# Nanobody replacements against a Mycoplasmatota acyl carrier protein

The target is acyl carrier protein from Mycoplasmatota.

Target sequence: MEILSVINNIAKKKKMAVTINDSNINKSYKELGIDSLDLFDIIVELESEFNIEFSDEKLMKIKTINDLILYIKELKK

Starting nanobody, numbered sequentially rather than by an antibody scheme: QVQLVESGGGLVQPGGSLRLSCAASGISLSRTLNGWYRQAPGKQRELVARSFPRIFIDYADSVKGRFTISRDNDKSTVYLQMNSLKPEDTAVYYCNIYYLARKTRRVEDSWGQGTQVTVSS

Predicted complex (target, then binder):
């Protein structure tokens, strides 16, 4: 179960106009067209899907989808 | 039973300022999406400002540079500072939060009753 695939499924389900791939995985949320409600929905769904809890402090440091993926991998270990 | 209570509305002259407050009870503001919406007579409710704290803040284009959303988690209160007010800002302003309801594991929202802001000479 690939984390990126889960993120893209969430975006598709929420009808967001973005698909994350190697060319944009390091762009900021704003550059990807992700607004605050979109990001909130993604975060909540990821916590549920992976049965994890993000810390607010660590989330402040996460600027890209790649950063988010790396944080999920750290929490799942 | 999340409850939101707005205050700080009123009548103000064009160019004036108001600070709206939204006191939340029954929930911690941590990990919530906090927002202010407004509805003028005969119009649909529209987003004014919304914040997923310290990550993202959205403002309506018509209020950028004039309005600032903020919050105080210790006081469980969300604020909207409104500067350089214009007659077109006249509306009922509603506080809103989105949160994960632990019993249902679903995103739910809660709304305040609204506070009237009137900008008139």
């Amino acid at each position: 179960m690939e984390i990126l695939s889960v993120i893209n499924n969430i975006a598709k389900k929420k009808k967001m106009a973005v698909t994350i791939n190697d060319s944009n995985i390091n762009k900021s949320y704003k550059e990807l067209g992700i607004d605050s409600l979109d990001l909130f929905d993604i975060i909540v769904e990821l916590e549920s899907e992976f049965n994890i809890e993000f810390s607010d402090e660590k989330l402040m440091k996460i600027k890209t989808i790649n950063d988010l993926i790396l944080y999920i991998k750290e929490l799942k270990k | 039973q999340v409850q939101l209570v707005e205050s700080g509305g009123g009548l103000v002259q064009p160019g004036g300022s108001l600070r709206l407050s939204c006191a939340a009870s029954g929930i911690s503001l941590s990990r919530t999406l906090n927002g202010w919406y407004r509805q003028a007579p005969g119009k649909q409710r529209e987003l004014v400002a919304r914040s997923f704290p310290r990550i993202f803040i959205d403002y309506a284009d018509s209020v950028k540079g004039r309005f600032t959303i903020s919050r105080d988690n210790d006081k469980s209160t969300v604020y909207l500072q409104m500067n350089s007010l214009k007659p077109e800002d006249t509306a009922v302003y509603y506080c809103n939060i989105y949160y994960l309801a632990r019993k249902t594991r679903r995103v739910e929202d809660s709304w305040g009753q609204g506070t009237q802001v009137t900008v008139s000479s």

All structures and outcomes here are predictions from a structural model, unverified by experiment.

## Leu33→Phe + Phe52→Ile + Asp58→Leu

In the binder's CDR1, Leu33 rests against target Ser36, Leu37 and Phe40. In CDR2, Phe52 covers target Leu39, Phe40 and Ile43, while Asp58 hydrogen-bonds to target Ser36 close to the like charge of Asp35. Basically, these replacements push predicted binding downward, and the starting sequence remains the working design.

The mutant cannot be placed reliably on the target. A disturbed hydrophobic fit or lost hydrogen bonds could be responsible, but no single replacement can be blamed.

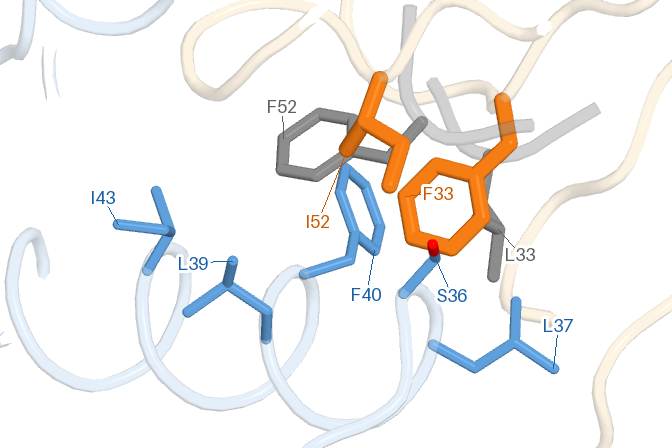
Leu33→Phe + Phe52→Ile, with old side chains in gray, new ones in orange, and target Ser36, Leu37, Leu39, Phe40 and Ile43 in blue. Only one of the repeated predictions is pictured each time, with dashes for its possible hydrogen bonds; the description keeps to bonds found in a majority of the models.

## Phe56→Val

Binder Phe56, in CDR2, spreads across target Tyr29, Lys30, Ile34, Asp35, Ser36 and Leu39. In simulations of the complex, the Phe56→Val mutant is predicted to bind more favorably than the working design, and it is carried forward.

Valine keeps contact with target Tyr29, Asp35 and Ser36. Elsewhere, binder Arg31 gains contacts with target Phe54 and Asp56, and binder Phe52 reaches target Ser36, although binder Val107 leaves target Val44. The smaller side chain may let the binder's loops settle more comfortably against the target.

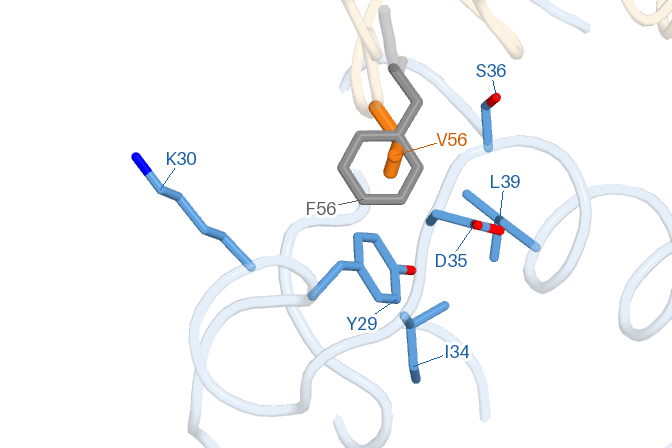
Phe56→Val beside target Tyr29, Lys30, Ile34, Asp35, Ser36 and Leu39.

## Tyr99→Glu

Binder Tyr99, in CDR3, only grazes target Phe40. Relative to the working design, Tyr99→Glu is predicted to make the nanobody a far poorer binder, and tyrosine stays.

No dependable bound structure emerges, so contacts cannot explain the loss. The ring may support the shape of CDR3, and a negative charge here may be unwelcome near an acidic target surface.

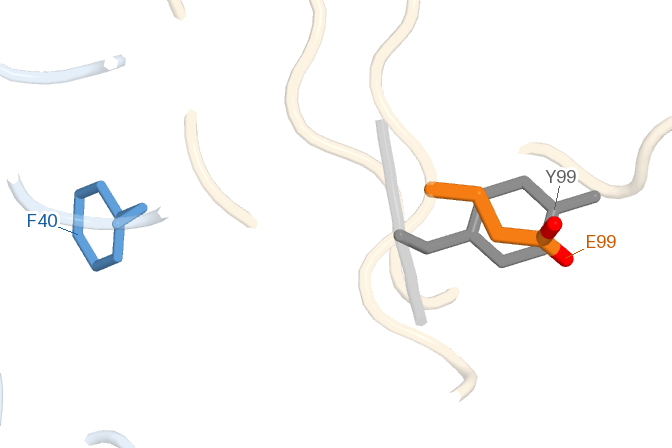
Tyr99→Glu with target Phe40.

## Leu29→Ile + Arg31→Lys + Tyr99→Phe

Binder Leu29, in CDR1, brushes target Asp56, as binder Tyr99 does target Phe40. Binder Arg31 forms salt bridges with target Glu47 and Glu53, hydrogen-bonds to Phe54 and Asp56, and touches Leu59. Given these replacements, modelled binding stays about level, and the working design is unchanged.

Lys31 keeps both salt bridges and the bond to the target Phe54 backbone, Ile29 has no lasting contact, and Phe99 still skims target Phe40. Binder Ser30 and Arg54 pick up target Asp56, while binder Ile55 loses target Tyr29 and Leu59. The level result could conceal opposing effects.

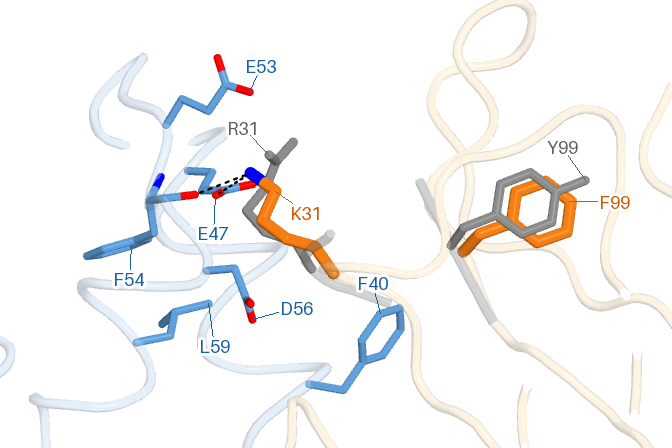
Arg31→Lys + Tyr99→Phe with target Phe40, Glu47, Glu53, Phe54, Asp56 and Leu59.

## Tyr98→Arg

Binder Tyr98, in CDR3, lies against target Phe40. The prediction for Tyr98→Arg on this target: probable improvement. Arginine joins the working design.

Arg98 retains target Phe40 and also reaches Leu37. No salt bridge appears, so the gain plausibly comes from the long side chain lying across both residues, perhaps helped by general attraction to the acidic surface.

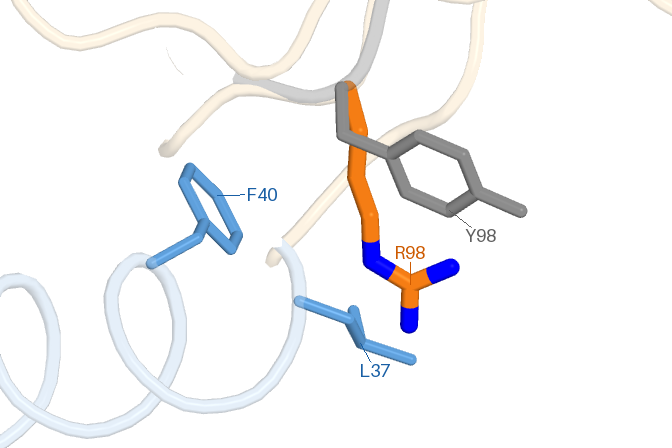
Tyr98→Arg beside target Leu37 and Phe40.

## Arg54→Ile

Binder Arg54, in CDR2, leans on target Met60. Basically, Arg54→Ile moves predicted binding neither way, and it is not adopted.

Isoleucine touches the same methionine, while binder Arg31 loses target Leu59. The positive charge at binder position 54 appears dispensable.

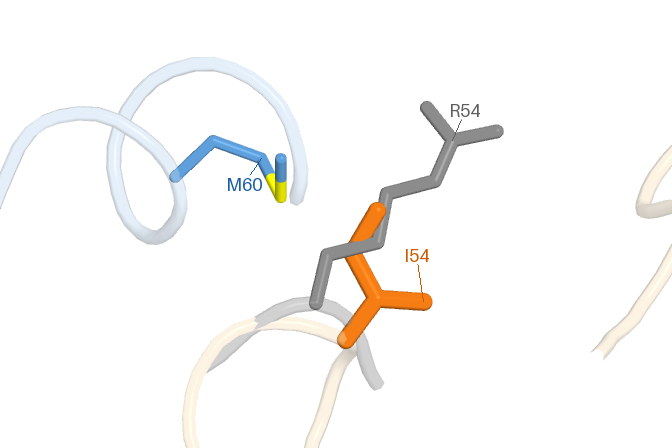
Arg54→Ile beside target Met60.

## Arg31→Lys

Binder Arg31 pairs with target Glu47 and Glu53 and also contacts Phe54, Asp56 and Leu59. The mutant with Arg31→Lys as its only replacement is predicted to bind more favorably than the working design and takes its place.

Lysine keeps the salt bridge to target Glu47, the packing against Phe54 and Leu59, and the backbone-mediated hydrogen bonds with Phe54 and Asp56. The bridge to target Glu53 is absent in this model and nothing is added, so the contacts do not explain the gain. The earlier level result with lysine may reflect its companion replacements or the different background.

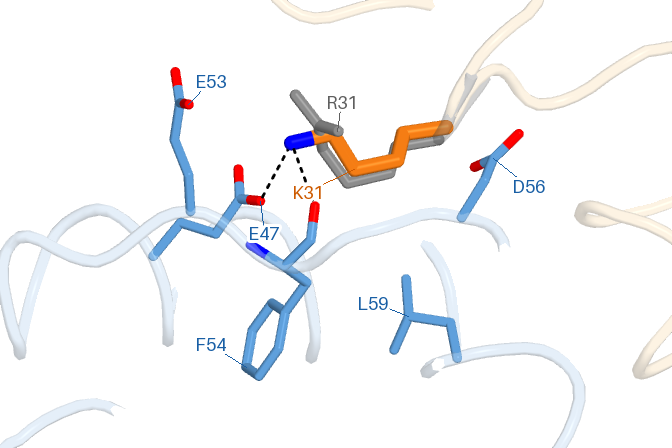
Arg31→Lys among target Glu47, Glu53, Phe54, Asp56 and Leu59.

## Arg98→Val

Binder Arg98 spans target Leu37 and Phe40. Relative to the working design, Arg98→Val makes a poorer predicted binder and is set aside.

Valine touches only target Phe40. It is probably too short to cover both residues, and it also removes a positive charge.

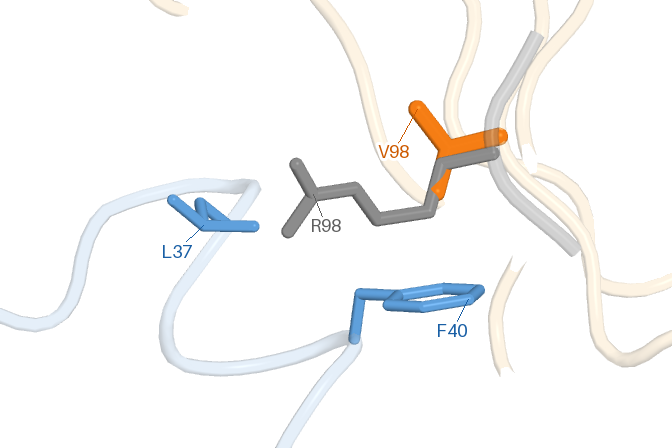
Arg98→Val with target Leu37 and Phe40.

## Arg50→Leu

Binder Arg50, in CDR2, forms a salt bridge with target Asp35 and a hydrogen bond with Ser36. Given Arg50→Leu, computed binding drops sharply, so arginine stays.

Leucine touches target Leu37 but can make neither polar interaction. CDR3 gains contacts with target Asp41 and Val44, while binder Lys31 loses contacts with target Phe54, Asp56 and Leu59. Such widespread changes suggest that Arg50 helps position the whole binder.

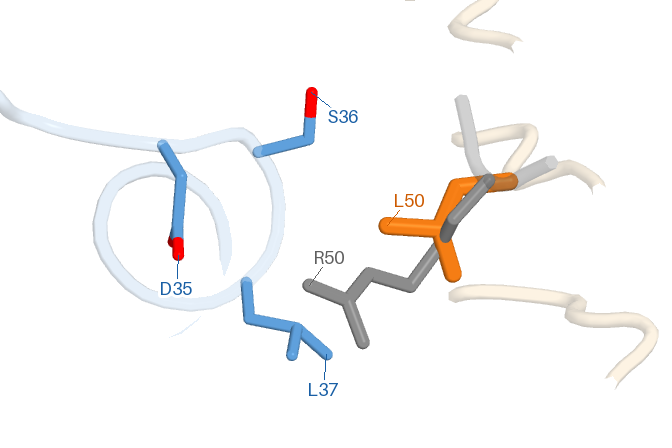
Arg50→Leu beside target Asp35, Ser36 and Leu37.

## Arg98→Leu

This replacement puts a larger hydrophobic residue than valine where binder Arg98 meets target Leu37 and Phe40. Arg98→Leu on the modelled target: probable impairment. The working design keeps arginine.

Leucine, like valine and tyrosine, contacts target Phe40 without Leu37. Arginine's advantage seems to lie in flexible reach, charge or both.

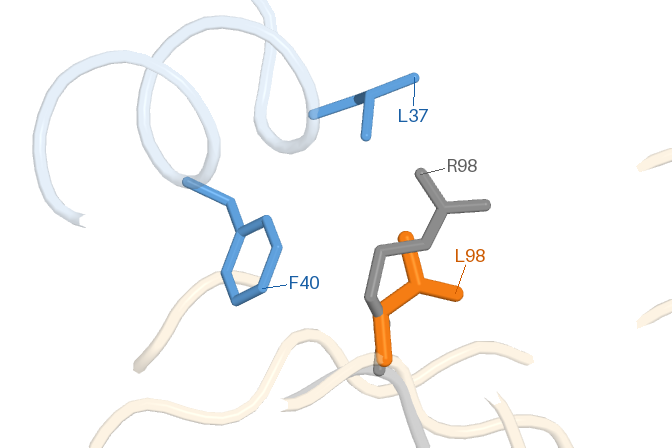
Arg98→Leu with target Leu37 and Phe40.

## Pro53→Ile

Binder Pro53, in CDR2, makes only glancing contact with target Asp56 and Met60. Basically, Pro53→Ile pushes expected binding upward, and it is carried forward.

Isoleucine sits against target Asp56 and Leu59. Its branched hydrocarbon probably fills space that proline leaves open, though freeing the loop's backbone could also contribute.

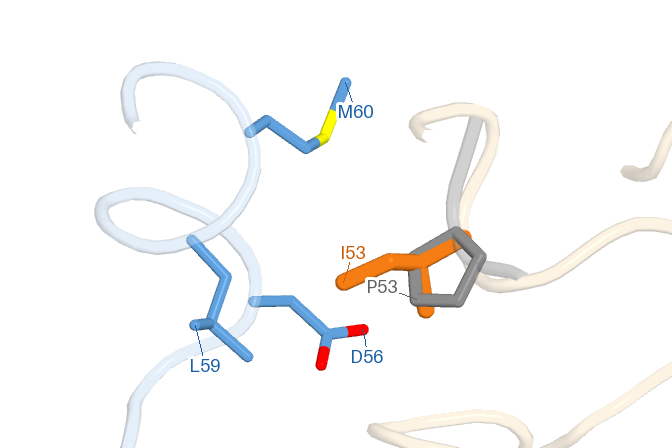
Pro53→Ile near target Asp56, Leu59 and Met60.

## Ile55→Val

Binder Ile55, in CDR2, occupies a hydrophobic patch formed by target Tyr29, Leu39, Leu59 and Met60. In simulations, the Ile55→Val mutant is predicted to bind about as favorably as the working design, which stays as it is.

Valine gives up target Leu59 but holds the rest, and binder Ile53 loses target Asp56. The patch apparently tolerates a side chain one carbon smaller.

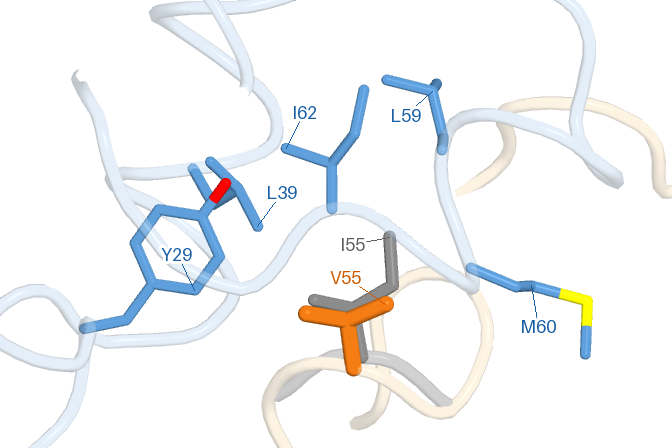
Ile55→Val among target Tyr29, Leu39, Leu59, Met60 and Ile62.

## Leu29→Arg + Ser51→Gly + Ile55→Ala

Binder Leu29 and Ser51 lightly touch target Asp56 and Ser36, respectively, while binder Ile55 sits in its hydrophobic patch. Relative to the working design, these replacements are predicted to make a poorer binder, and none is kept.

Arg29 forms a salt bridge with target Glu53, Gly51 remains marginal, and Ala55 retains only target Met60. Binder Lys31 shifts from target Glu53, an intermittent partner across these models, toward Ile43 and a salt bridge with Asp56, while CDR1 loses hydrogen bonds to that aspartate. Alanine may underfill the patch, but the CDR1 rearrangement or glycine's flexibility could equally matter.

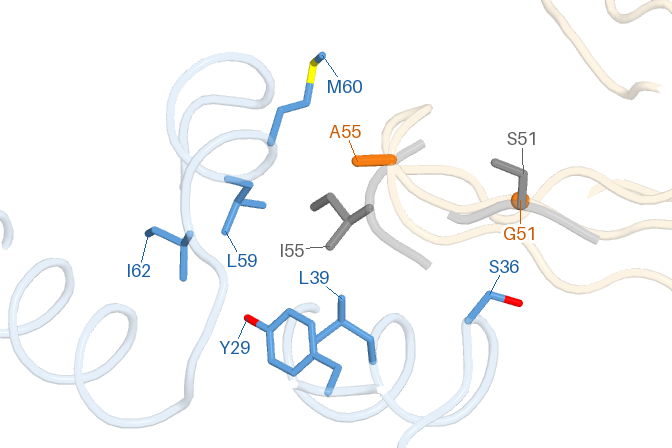
Ser51→Gly + Ile55→Ala with target Tyr29, Ser36, Leu39, Leu59, Met60 and Ile62.

## Ala101→Ser

Binder Ala101, in CDR3, has no persistent contact with the target. Given Ala101→Ser, predicted binding stays about level, and alanine remains.

Serine finds no partner either, as might be expected of a small change away from the interface.

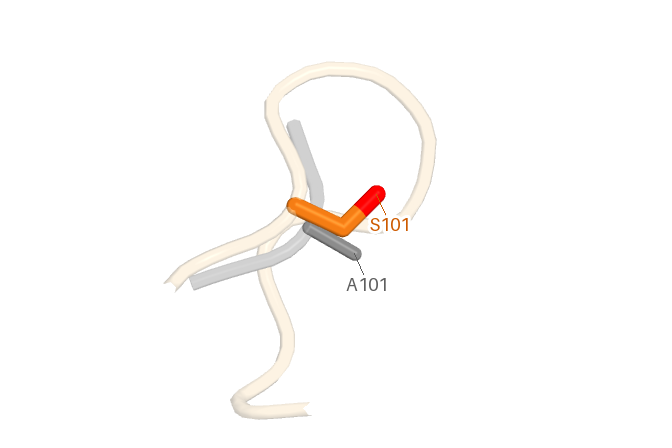
Ala101→Ser, with no target residue near enough to show.

## Tyr99→Leu

Binder Tyr99 still lies at the edge of target Phe40. The computed verdict on Tyr99→Leu: probable impairment. Tyrosine is retained.

Leucine makes similarly faint contact, and a new salt bridge from binder Arg102 to target Glu47 does not rescue the mutant. The contacts leave the loss unexplained. Since glutamate and leucine both fare worse while phenylalanine is tolerated in a combination, an aromatic ring may help organize CDR3.

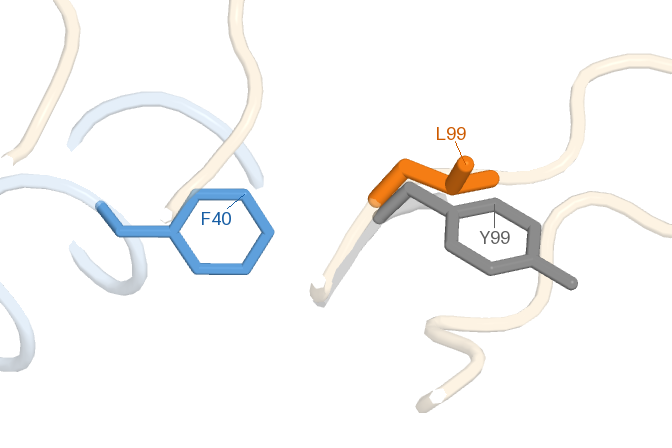
Tyr99→Leu with target Phe40.

## Ser51→Tyr

Binder Ser51, in CDR2, just reaches target Ser36. Basically, Ser51→Tyr pushes predicted binding steeply downward, and serine stays.

Tyrosine makes no stable target contact, but its neighbors rearrange. Binder Ile53 trades target Asp56 and Leu59 for Leu39, and binder Ile55 trades target Leu39 for Lys63. The bulky ring probably distorts CDR2 from within.

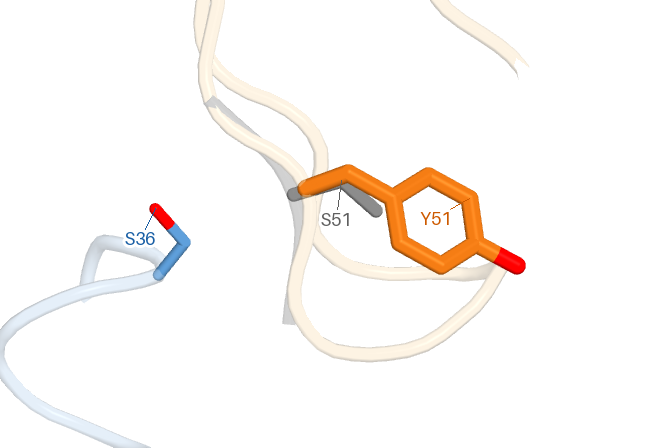
Ser51→Tyr with target Ser36.

## Leu29→Ile + Arg54→Asp + Ile55→Val

Binder Leu29 grazes target Asp56, binder Arg54 now has no regular partner, and binder Ile55 contacts target Tyr29, Leu39, Leu59 and Met60. From simulations of the complex, this mutant is expected to bind more favorably than the working design, and all three replacements are adopted.

Ile29 remains peripheral, Asp54 brushes target Met60, and Val55 holds target Tyr29 and Met60. Binder Ile53 moves from target Asp56 to Met60. Binder Ser30 and Lys31 settle against target Asp56, giving up a hydrogen bond to it and the salt bridge to Glu53, respectively. CDR1 and CDR2 may be repacking together. Ile55→Val alone is about neutral and the other two are never isolated, so the credit belongs to the combination.

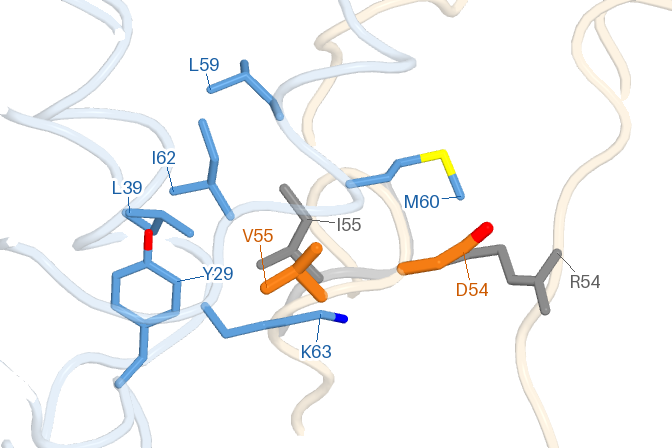
Arg54→Asp + Ile55→Val with target Tyr29, Leu39, Leu59, Met60, Ile62 and Lys63.

## The resulting design and what the target favors

The best design carries Leu29→Ile + Arg31→Lys + Pro53→Ile + Arg54→Asp + Ile55→Val + Phe56→Val + Tyr98→Arg. It is predicted to bind far better than the starting nanobody, and its interface is modelled with confidence.

Final sequence: QVQLVESGGGLVQPGGSLRLSCAASGISISKTLNGWYRQAPGKQRELVARSFIDVVIDYADSVKGRFTISRDNDKSTVYLQMNSLKPEDTAVYYCNIRYLARKTRRVEDSWGQGTQVTVSS

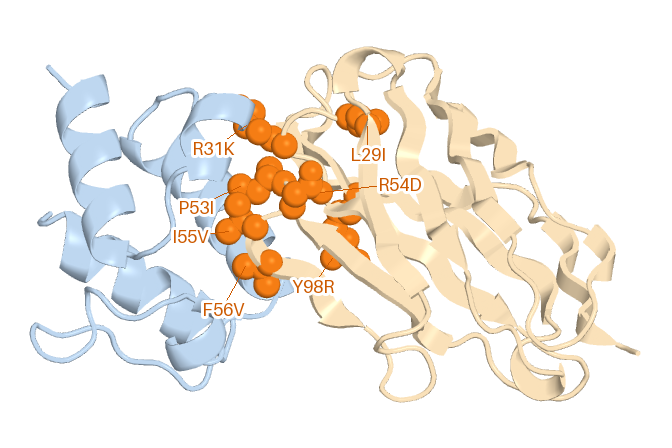
The whole final complex, with the target in pale blue, the binder in pale orange, and side chains that differ from the start as orange spheres.

The predictions favor a binder that covers the target helix from Ser36 to Ile43 and has polar anchors on either side. Binder Leu33, Phe52, Arg98 and Val107 supply the cover, with the long arginine preferred at position 98 over tyrosine, valine or leucine. On one side, binder Arg50 holds target Asp35 and Ser36, joined by hydrogen bonds from binder Asp58. On the other, binder Lys31 holds target Glu47 and the Phe54 backbone, while the binder's framework residues Arg71 and Asn73, both untested, engage target Asp56.

In CDR2, the predictions favor branched aliphatic side chains: isoleucine at 53 against target Leu59 and Met60, valine or isoleucine at 55 against target Tyr29 and Met60, and valine rather than phenylalanine at 56. Binder position 54 appears permissive.

They disfavor exchanging the binder's Arg50 anchor for leucine, putting a bulky ring at position 51, or removing the aromatic ring at 99. Those last two positions hardly meet the target, yet each can cause a large predicted loss, so a small residue at 51 and an aromatic one at 99 are worth preserving.